Biochemist: The target is a TipAS antibiotic-recognition domain-containing protein from Macrococcus: MTEQQKFEAFKEEKLKDNEALYGDELREKYDEATLSKSHAHYRHLSQGLFNKAEDAERKMFELLSVMINENLDVSDSIGKEIFEYHKMWLEIMSGMYSAEYHRNLASLYVQDERFAQYYNERVEGSCERLSETILHYTK

The starting nanobody, numbered sequentially along its chain, is: EVQLVESGGGLVQPGRSLTLSCAASGFLFNVFVTGWYRQAPGKQRELVAAINGDETNYADSVKGRFTISRDNAKNSIYLQMNSLRPEDTALYYCAAEISIGPPIEYWGQGTQVTVSS

Modelled complex:
Amino acid sequence: MTEQQKFEAFKEEKLKDNEALYGDELREKYDEATLSKSHAHYRHLSQGLFNKAEDAERKMFELLSVMINENLDVSDSIGKEIFEYHKMWLEIMSGMYSAEYHRNLASLYVQDERFAQYYNERVEGSCERLSETILHYTK
Amino acid sequence: EVQLVESGGGLVQPGRSLTLSCAASGFLFNVFVTGWYRQAPGKQRELVAAINGDETNYADSVKGRFTISRDNAKNSIYLQMNSLRPEDTALYYCAAEISIGPPIEYWGQGTQVTVSS
């Protein structure tokens, strides 16, 4: 399998992993072809951009863990780093950015328990701290 | 709170046009894949049209007749429905989902479109 084929298989696996977590609801509301088309931007990402986005999200979670474990304030320099990594991930994955967009997403994170599940499974308490951090740096 | 509010449904004669609108509050549509679904009596809900960034997708049954668009300034999406047929009679739902990260979905309550003589 070529490196490009491995990369494409990996992207399909991550889409399937998301689908497996929520798949019965998604299948009921979307056909499989439509869902694939809904992920069109994600499928067109270069391997380099995709890896950069994954690295940014990983680093963000590592820093959130430090912020939480050391009870650091969002105004600390680590808060700025968390913000910048989440911004980078968002810009790459969505293909666009504005502070208003980022701010609205952060507010949504604390309104929907499904976001709490996504973030807090990785690092306990991270969903609220991430939302707080984004809101601080998008004032 | 997150809300999607549809409007523009109604009773129209075959061959006429309608424009459906969906306004979002609590988040920006430009973050999500957004679109229109419909459910006719006794049928399963089906995708009608979706928009993600500049990319659009349409069900085969509506291609060439329906157009989805987004106005980021108004935080709204629209469905222009031309050449309406009785088969287009359905409850039309606005929906939004994140296609990266958790696949979180938001749905409106729907707006009725009835196409009859």
């Amino acid at each position: 399998m070529t490196e490009q084929q491995k990369f494409e298989a990996f992207k399909e696996e991550k889409l399937k992993d998301n689908e497996a977590l929520y798949g019965d609801e998604l299948r009921e509301k979307y056909d499989e072809a439509t869902l694939s088309k809904s992920h069109a931007h994600y499928r067109h990402l270069s391997q380099g951009l995709f890896n950069k986005a994954e690295d940014a999200e990983r680093k963000m979670f590592e820093l959130l863990s430090v912020m939480i474990n050391e009870n650091l304030d969002v105004s600390d320099s680590i808060g700025k780093e968390i913000f910048e990594y989440h911004k980078m991930w968002l810009e790459i994955m969505s293909g666009m950015y504005s502070a208003e967009y980022h701010r609205n997403l952060a507010s949504l994170y604390v309104q929907d328990e499904r976001f709490a599940q996504y973030y807090n499974e990785r690092v306990e308490g991270s969903c609220e701290r991430l939302s707080e951090t984004i809101l601080h740096y998008t004032k | 709170e997150v809300q999607l509010v549809e409007s523009g449904g109604g009773l129209v004669q075959p061959g006429r046009s309608l424009t459906l609108s969906c306004a979002a509050s609590g988040f920006l549509f430009n973050v999500f894949v957004t679109g229109w679904y419909r459910q006719a009596p006794g049928k399963q809900r089906e995708l009608v049209a979706a928009i993600n960034g500049d990319e659009t997708n349409y069900a085969d049954s509506v291609k060439g007749r329906f157009t989805i668009s987004r106005d980021n300034a108004k935080n709204s999406i629209y469905l222009q429905m031309n050449s309406l047929r009785p088969e287009d009679t359905a409850l039309y739902y606005c929906a939004a989902e994140i296609s990266i990260g958790p696949p979180i979905e938001y749905w409106g309550q729907g707006t009725q479109v009835t196409v009859s003589s």

Structural biologist: Every structure and binding effect we discuss is computed rather than measured.

Biochemist: The first trial is Y106M, in CDR3. I'm worried it might wreck binding. Should I be?

Structural biologist: Yes, binding is predicted to worsen. Binder Y106 rests against target L108 and hydrogen-bonds to target D112. Methionine has neither the ring nor the hydroxyl, and the variant finds no reliable pose. The starting design remains the template, the best so far, on which each trial builds.

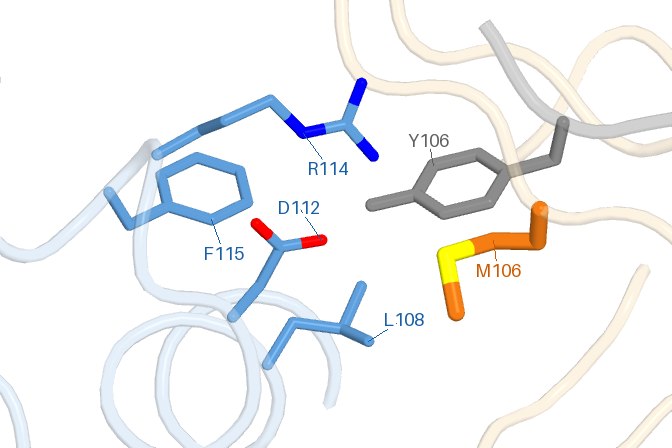
Y106M near target L108 and D112, with the old side chain gray, the new one orange and target residues blue. In every panel, a dashed line is a polar contact in that particular model; some don't hold up in repeat predictions, and the text doesn't count them.

Biochemist: Could you say whether the binder attaches better after P102I/I104V, both in CDR3?

Structural biologist: No, it is predicted to attach about as before. The pose shifts, but position 102 still meets target Y22, F115 and Y118, and 104 still meets target R114 and F115. That patch seems to accept these nonpolar replacements. Neither is kept.

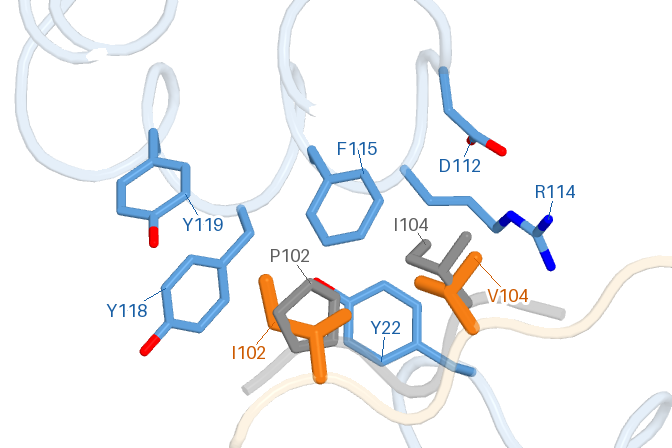
P102I/I104V beside target Y22, R114, F115 and Y118.

Biochemist: Tighter or looser binding after P102W/E105I, in the same loop?

Structural biologist: Looser, by prediction, so the template stays. Binder P102 sits against three target aromatic rings, and binder E105 hydrogen-bonds through its backbone to target R114. Tryptophan may be too bulky there, but with two mutations and no dependable pose, the cause is uncertain.

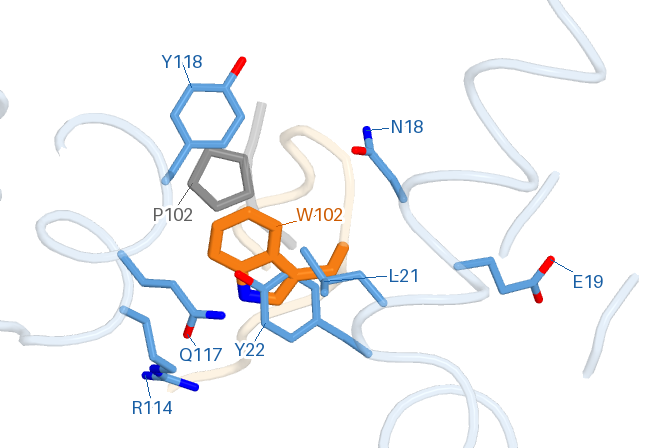
P102W laid onto the template's pose, near target Y22, R114 and Y118.

Biochemist: Should I worry that Y106F might spoil binding?

Structural biologist: No, predicted binding hardly changes. Removing the hydroxyl ends the hydrogen bond to target D112, and in a shifted pose the ring leaves target L108 for Y22. Framework Y37 also gains contact with target L35. Since methionine fares worse, I infer that the benzene ring matters more than the hydroxyl. The template keeps tyrosine.

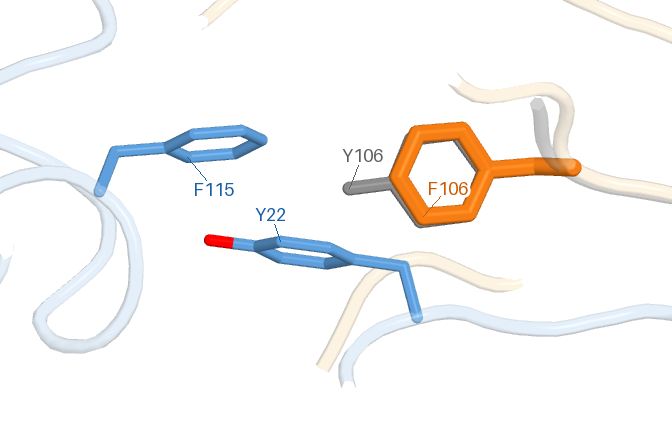
Y106F near target Y22 and F115, with the old binder laid onto the new pose.

Biochemist: Does the binder attach better with V31L/I100L?

Structural biologist: Yes, it is predicted to attach better. In CDR1, V31 reaches only target Y101, whereas the longer leucine also reaches N104 and L105. In CDR3, I100 meets only target M93, whereas leucine, branching farther from the backbone, adds W89 and S94 as the pose adjusts. Both seem to fit these largely nonpolar helical surfaces more fully, though I can't divide the credit. This becomes the template.

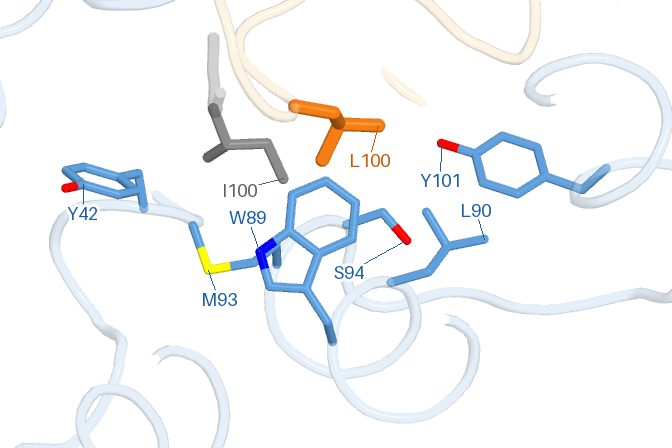
I100L beside target W89, M93 and S94.

Biochemist: Tighter or looser with N30F/E97H?

Structural biologist: Much looser in the prediction, with no convincing pose, so both are dropped. N30 in CDR1 only grazes target Y101, but E97 in CDR3 lies against target T34 and L35 and hydrogen-bonds to L35's backbone and to S36. Histidine may fail to replace those carboxylate bonds, though the bulky phenylalanine could also contribute.

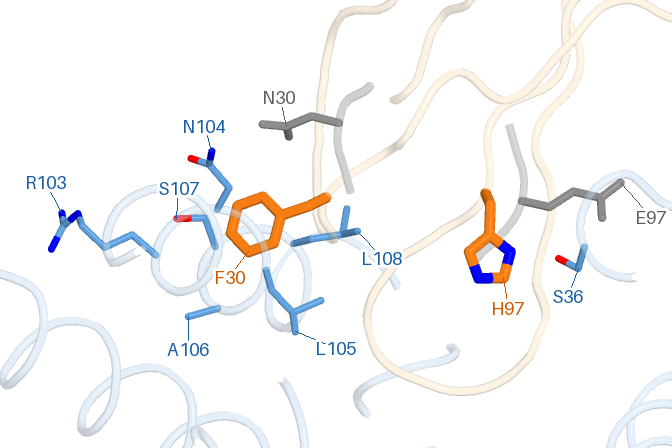
N30F/E97H laid onto the template's pose, near target S36, N104 and L108.

Biochemist: I'm concerned that L100F/Y106H could damage binding. Is that justified?

Structural biologist: Yes, predicted binding falls sharply, and the binder can't be placed reliably. Its L100 fits against target W89, M93 and S94, where a rigid ring may be too large. Histidine at 106 is shorter than tyrosine and may not reach target D112. Either could be responsible, and the template stands.

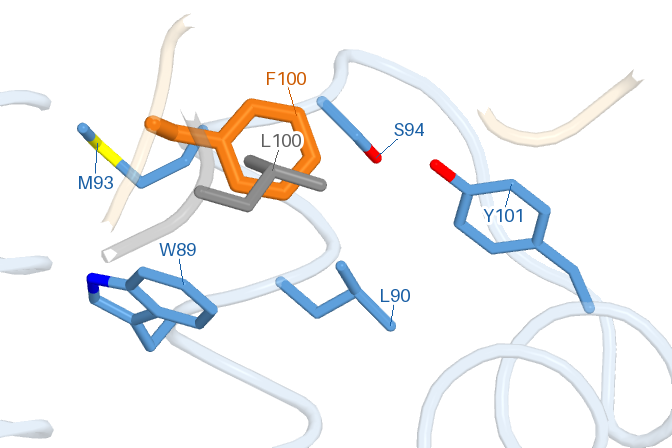
L100F among target W89, M93, S94 and Y101.

Biochemist: Can you tell me whether A96Y makes the binder attach better?

Structural biologist: No, it is expected to attach far less well. A96, at the base of CDR3, just brushes target L35, so there is little contact to lose, yet the variant has no trustworthy pose. Perhaps tyrosine crowds the interface or distorts the loop. Alanine stays.

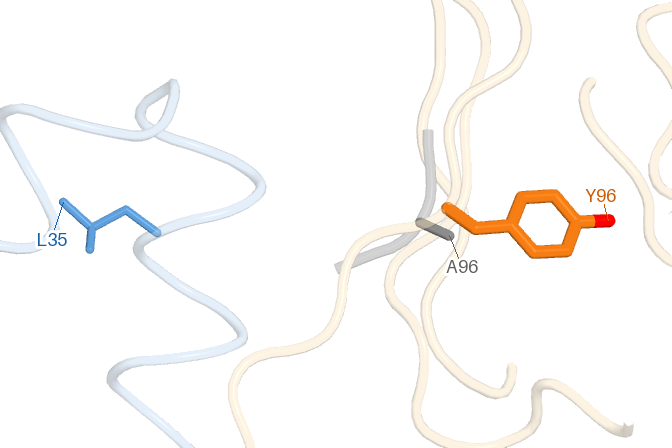
A96Y beside target L35.

Biochemist: Is binding tighter or looser after E55G/P102I?

Structural biologist: Far looser, as modelled, without a settled pose. E55 in CDR2 only skims target H39, while binder P102 lies against target F115 and Y118. P102I is tolerated in the earlier pairing, so glycine may be loosening CDR2, or isoleucine may suit this template less. Neither is carried forward.

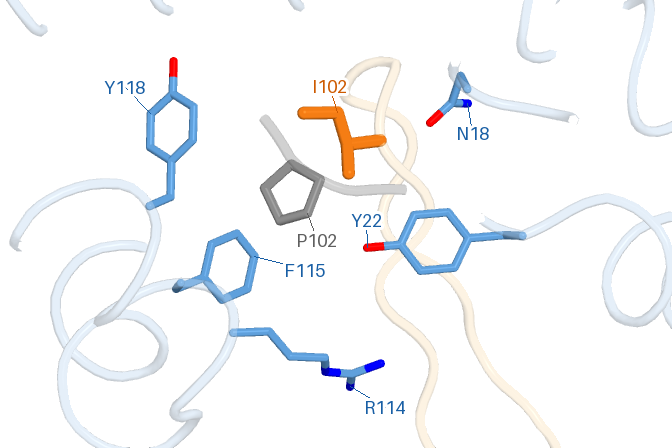
P102I near target Y22, F115 and Y118.

Biochemist: Should I fear for binding with A95L/E97Q, in CDR3?

Structural biologist: No, the prediction leaves binding about the same. Binder A95 loses its faint touch on target L35, and position 97 loses its contacts with target T34, L35 and S36. The shifted pose may compensate, as binder F27 meets target L108 and binder N30 hydrogen-bonds to target Y101. So the E97 bonds appear dispensable here. The template is unchanged.

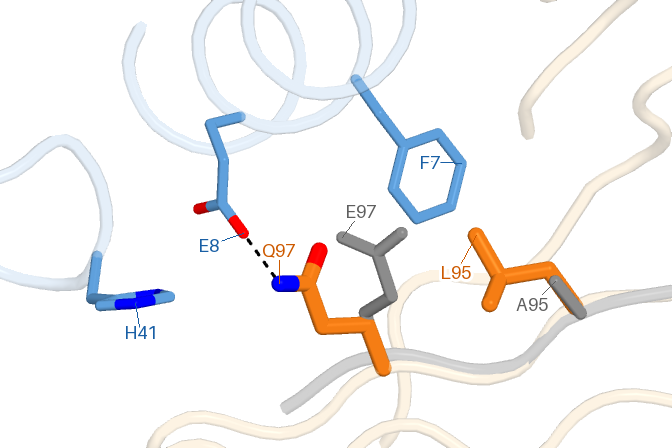
A95L/E97Q near target F7, E8 and H41, with the old binder laid onto the new pose.

Biochemist: Does N30Y/L31D, in CDR1, improve attachment?

Structural biologist: No, predicted attachment is weaker, and the pose is different. Binder L31 lies on target Y101, N104 and L105, whereas aspartate hydrogen-bonds to target N18 and, through its backbone, K14. Binder Y30 finds no lasting partner. A charge probably suits leucine's patch poorly, although the pair doesn't isolate that. We keep the template.

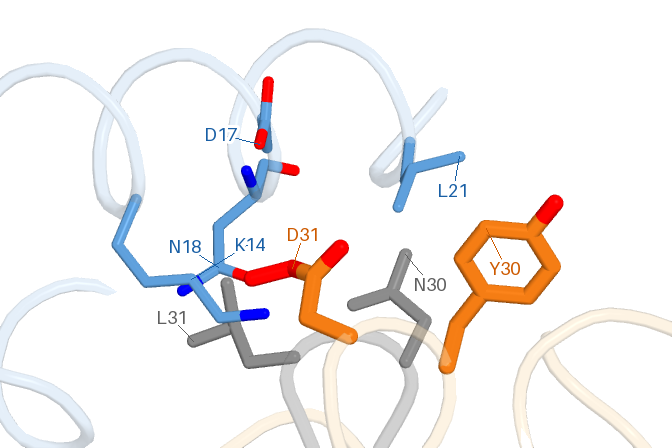
N30Y/L31D near target K14 and N18, with the old binder laid onto the new pose.

Biochemist: Tighter or looser after A95Y/S99V, in CDR3?

Structural biologist: Much looser, the prediction says, so neither is kept. Binder A95 and S99 lightly touch target L35 and S36, respectively. In the shifted pose, Y95 has no consistent partner and V99 only grazes target N18, Y30 and S38. These contacts don't explain so large a loss.

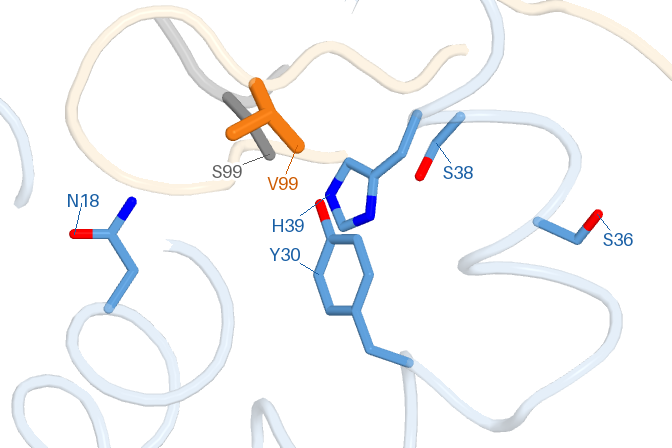
S99V near target N18, Y30, S36 and S38.

Biochemist: I'm worried G101S/P102E might ruin binding. Should I be?

Structural biologist: Yes, binding is predicted to worsen greatly, and no clear pose emerges. In CDR3, G101 brushes target W89 and Y118, and P102 rests on target F115 and Y118. Burying polar groups among those rings, especially a charged one, is probably costly. Both are discarded.

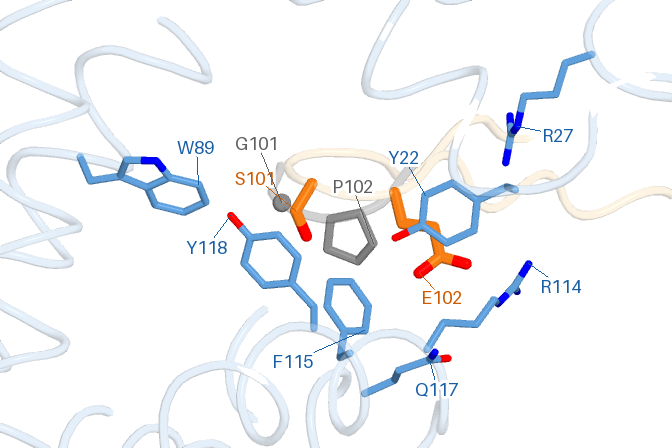
G101S/P102E laid onto the template's pose, near target W89, F115 and Y118.

Biochemist: Could you say whether the binder attaches better after G101P/P102V?

Structural biologist: Yes, computed attachment improves. Where glycine has no side chain to offer, P101 nestles among target W89, Y109, F115, Y118 and Y119, while V102 preserves the contacts with F115 and Y118. Proline's ring suits aromatic faces and may also stiffen the loop. As the pose shifts, binder F32 gains target Y101 and L105, and binder E1 forms a backbone hydrogen bond to target Q111. Both mutations enter the template.

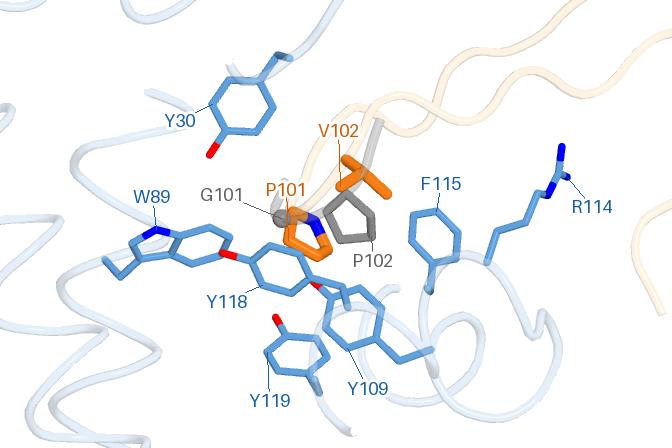
G101P/P102V among target W89, Y109, F115, Y118 and Y119.

Biochemist: Does F32Y/Y106T tighten or loosen binding?

Structural biologist: It is predicted to loosen it greatly, leaving no credible pose. F32 in CDR1 lies against target Y101, N104 and L105, where an added hydroxyl may be hard to accommodate. Threonine at 106 lacks the ring and is probably too short to reach target D112. The effects can't be separated, and the template stays.

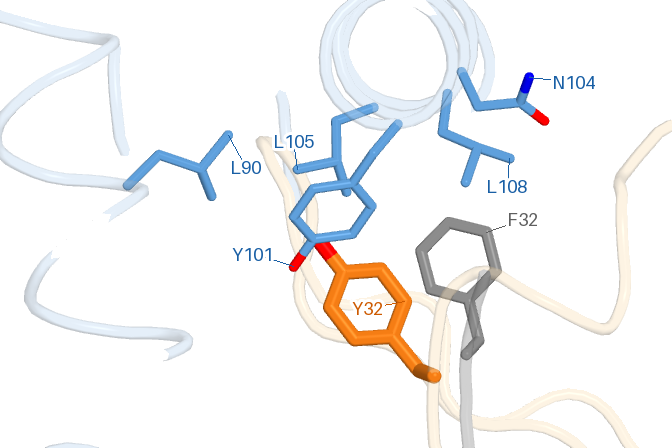
F32Y laid onto the template's pose, near target Y101, N104, L105 and L108.

Biochemist: Should I worry that L28A, in CDR1, might wreck binding?

Structural biologist: No, it is predicted to enhance it. Alanine gives up leucine's packing against target E100 and N104 but retains the backbone hydrogen bond to N104. Lost packing doesn't explain a gain, though the smaller residue may let the loop settle more comfortably in the shifted pose. This is the new template.

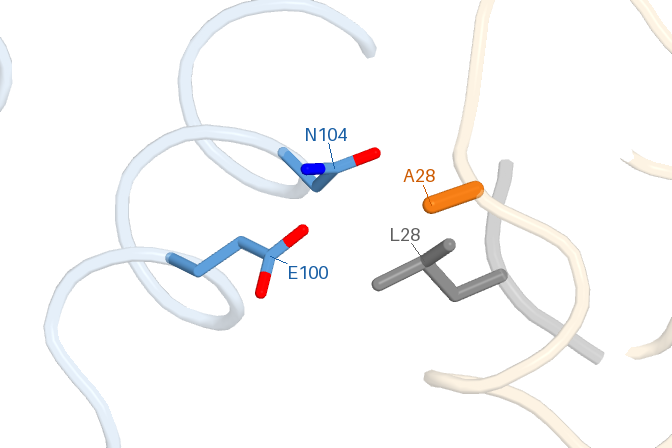
L28A beside target E100 and N104.

Biochemist: Does the binder attach better after P101G?

Structural biologist: No, it is predicted to attach far less well. Proline's packing in the target's aromatic cluster dwindles to glancing contact with W89 and Y118. The pose moves, binder F27 leaves target L108, and binder A28 loses its hydrogen bond to target N104. This single reversal shows how much the template depends on proline here, so it stays.

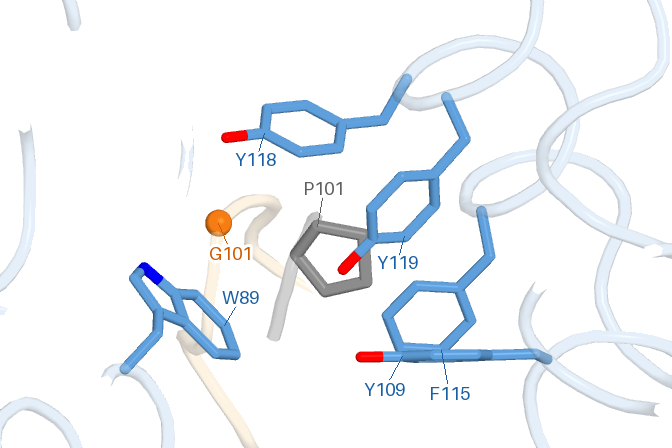
P101G among target W89, Y109, F115, Y118 and Y119.

Biochemist: Which design is best overall?

Structural biologist: The one carrying L28A/V31L/I100L/G101P/P102V. It is predicted to bind far better than the start, with moderate confidence in its modelled interface. Its sequence is: EVQLVESGGGLVQPGRSLTLSCAASGFAFNLFVTGWYRQAPGKQRELVAAINGDETNYADSVKGRFTISRDNAKNSIYLQMNSLRPEDTALYYCAAEISLPVPIEYWGQGTQVTVSS

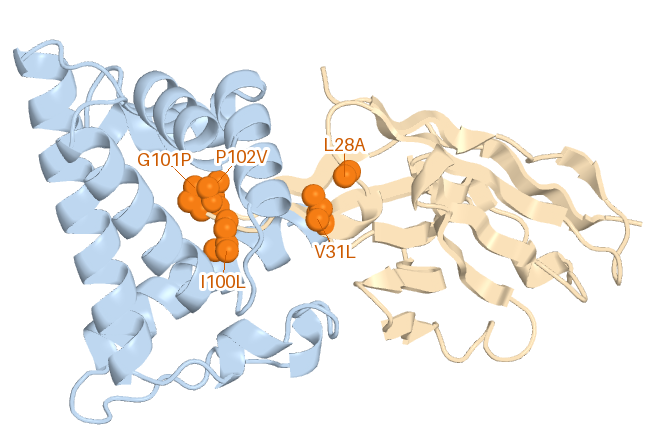
The final complex, with the target pale blue, the binder pale orange and side chains that differ from the start as orange spheres.

Biochemist: So what does this target want from a binder?

Structural biologist: The predictions favor medium-sized nonpolar side chains against its helices. In CDR3, that means proline at 101 in the cluster of target W89, Y109, F115, Y118 and Y119. Beside it belong leucine at 100, against target W89, M93 and S94, and a compact residue such as valine at 102. Binder I98 and I104 add packing on target F115, and Y106 hydrogen-bonds to target D112, although its ring may matter more than that bond.

In CDR1, they favor leucine at 31 and phenylalanine at 32 along the target helix bearing Y101, N104 and L108, with a small alanine at 28 bonding through its backbone.

They disfavor glycine at binder position 101, tyrosine at 96 and methionine at 106. Less certainly, since the evidence comes from paired mutations, they argue against acidic residues at 31 or 102 and large aromatic rings at 100 or 102.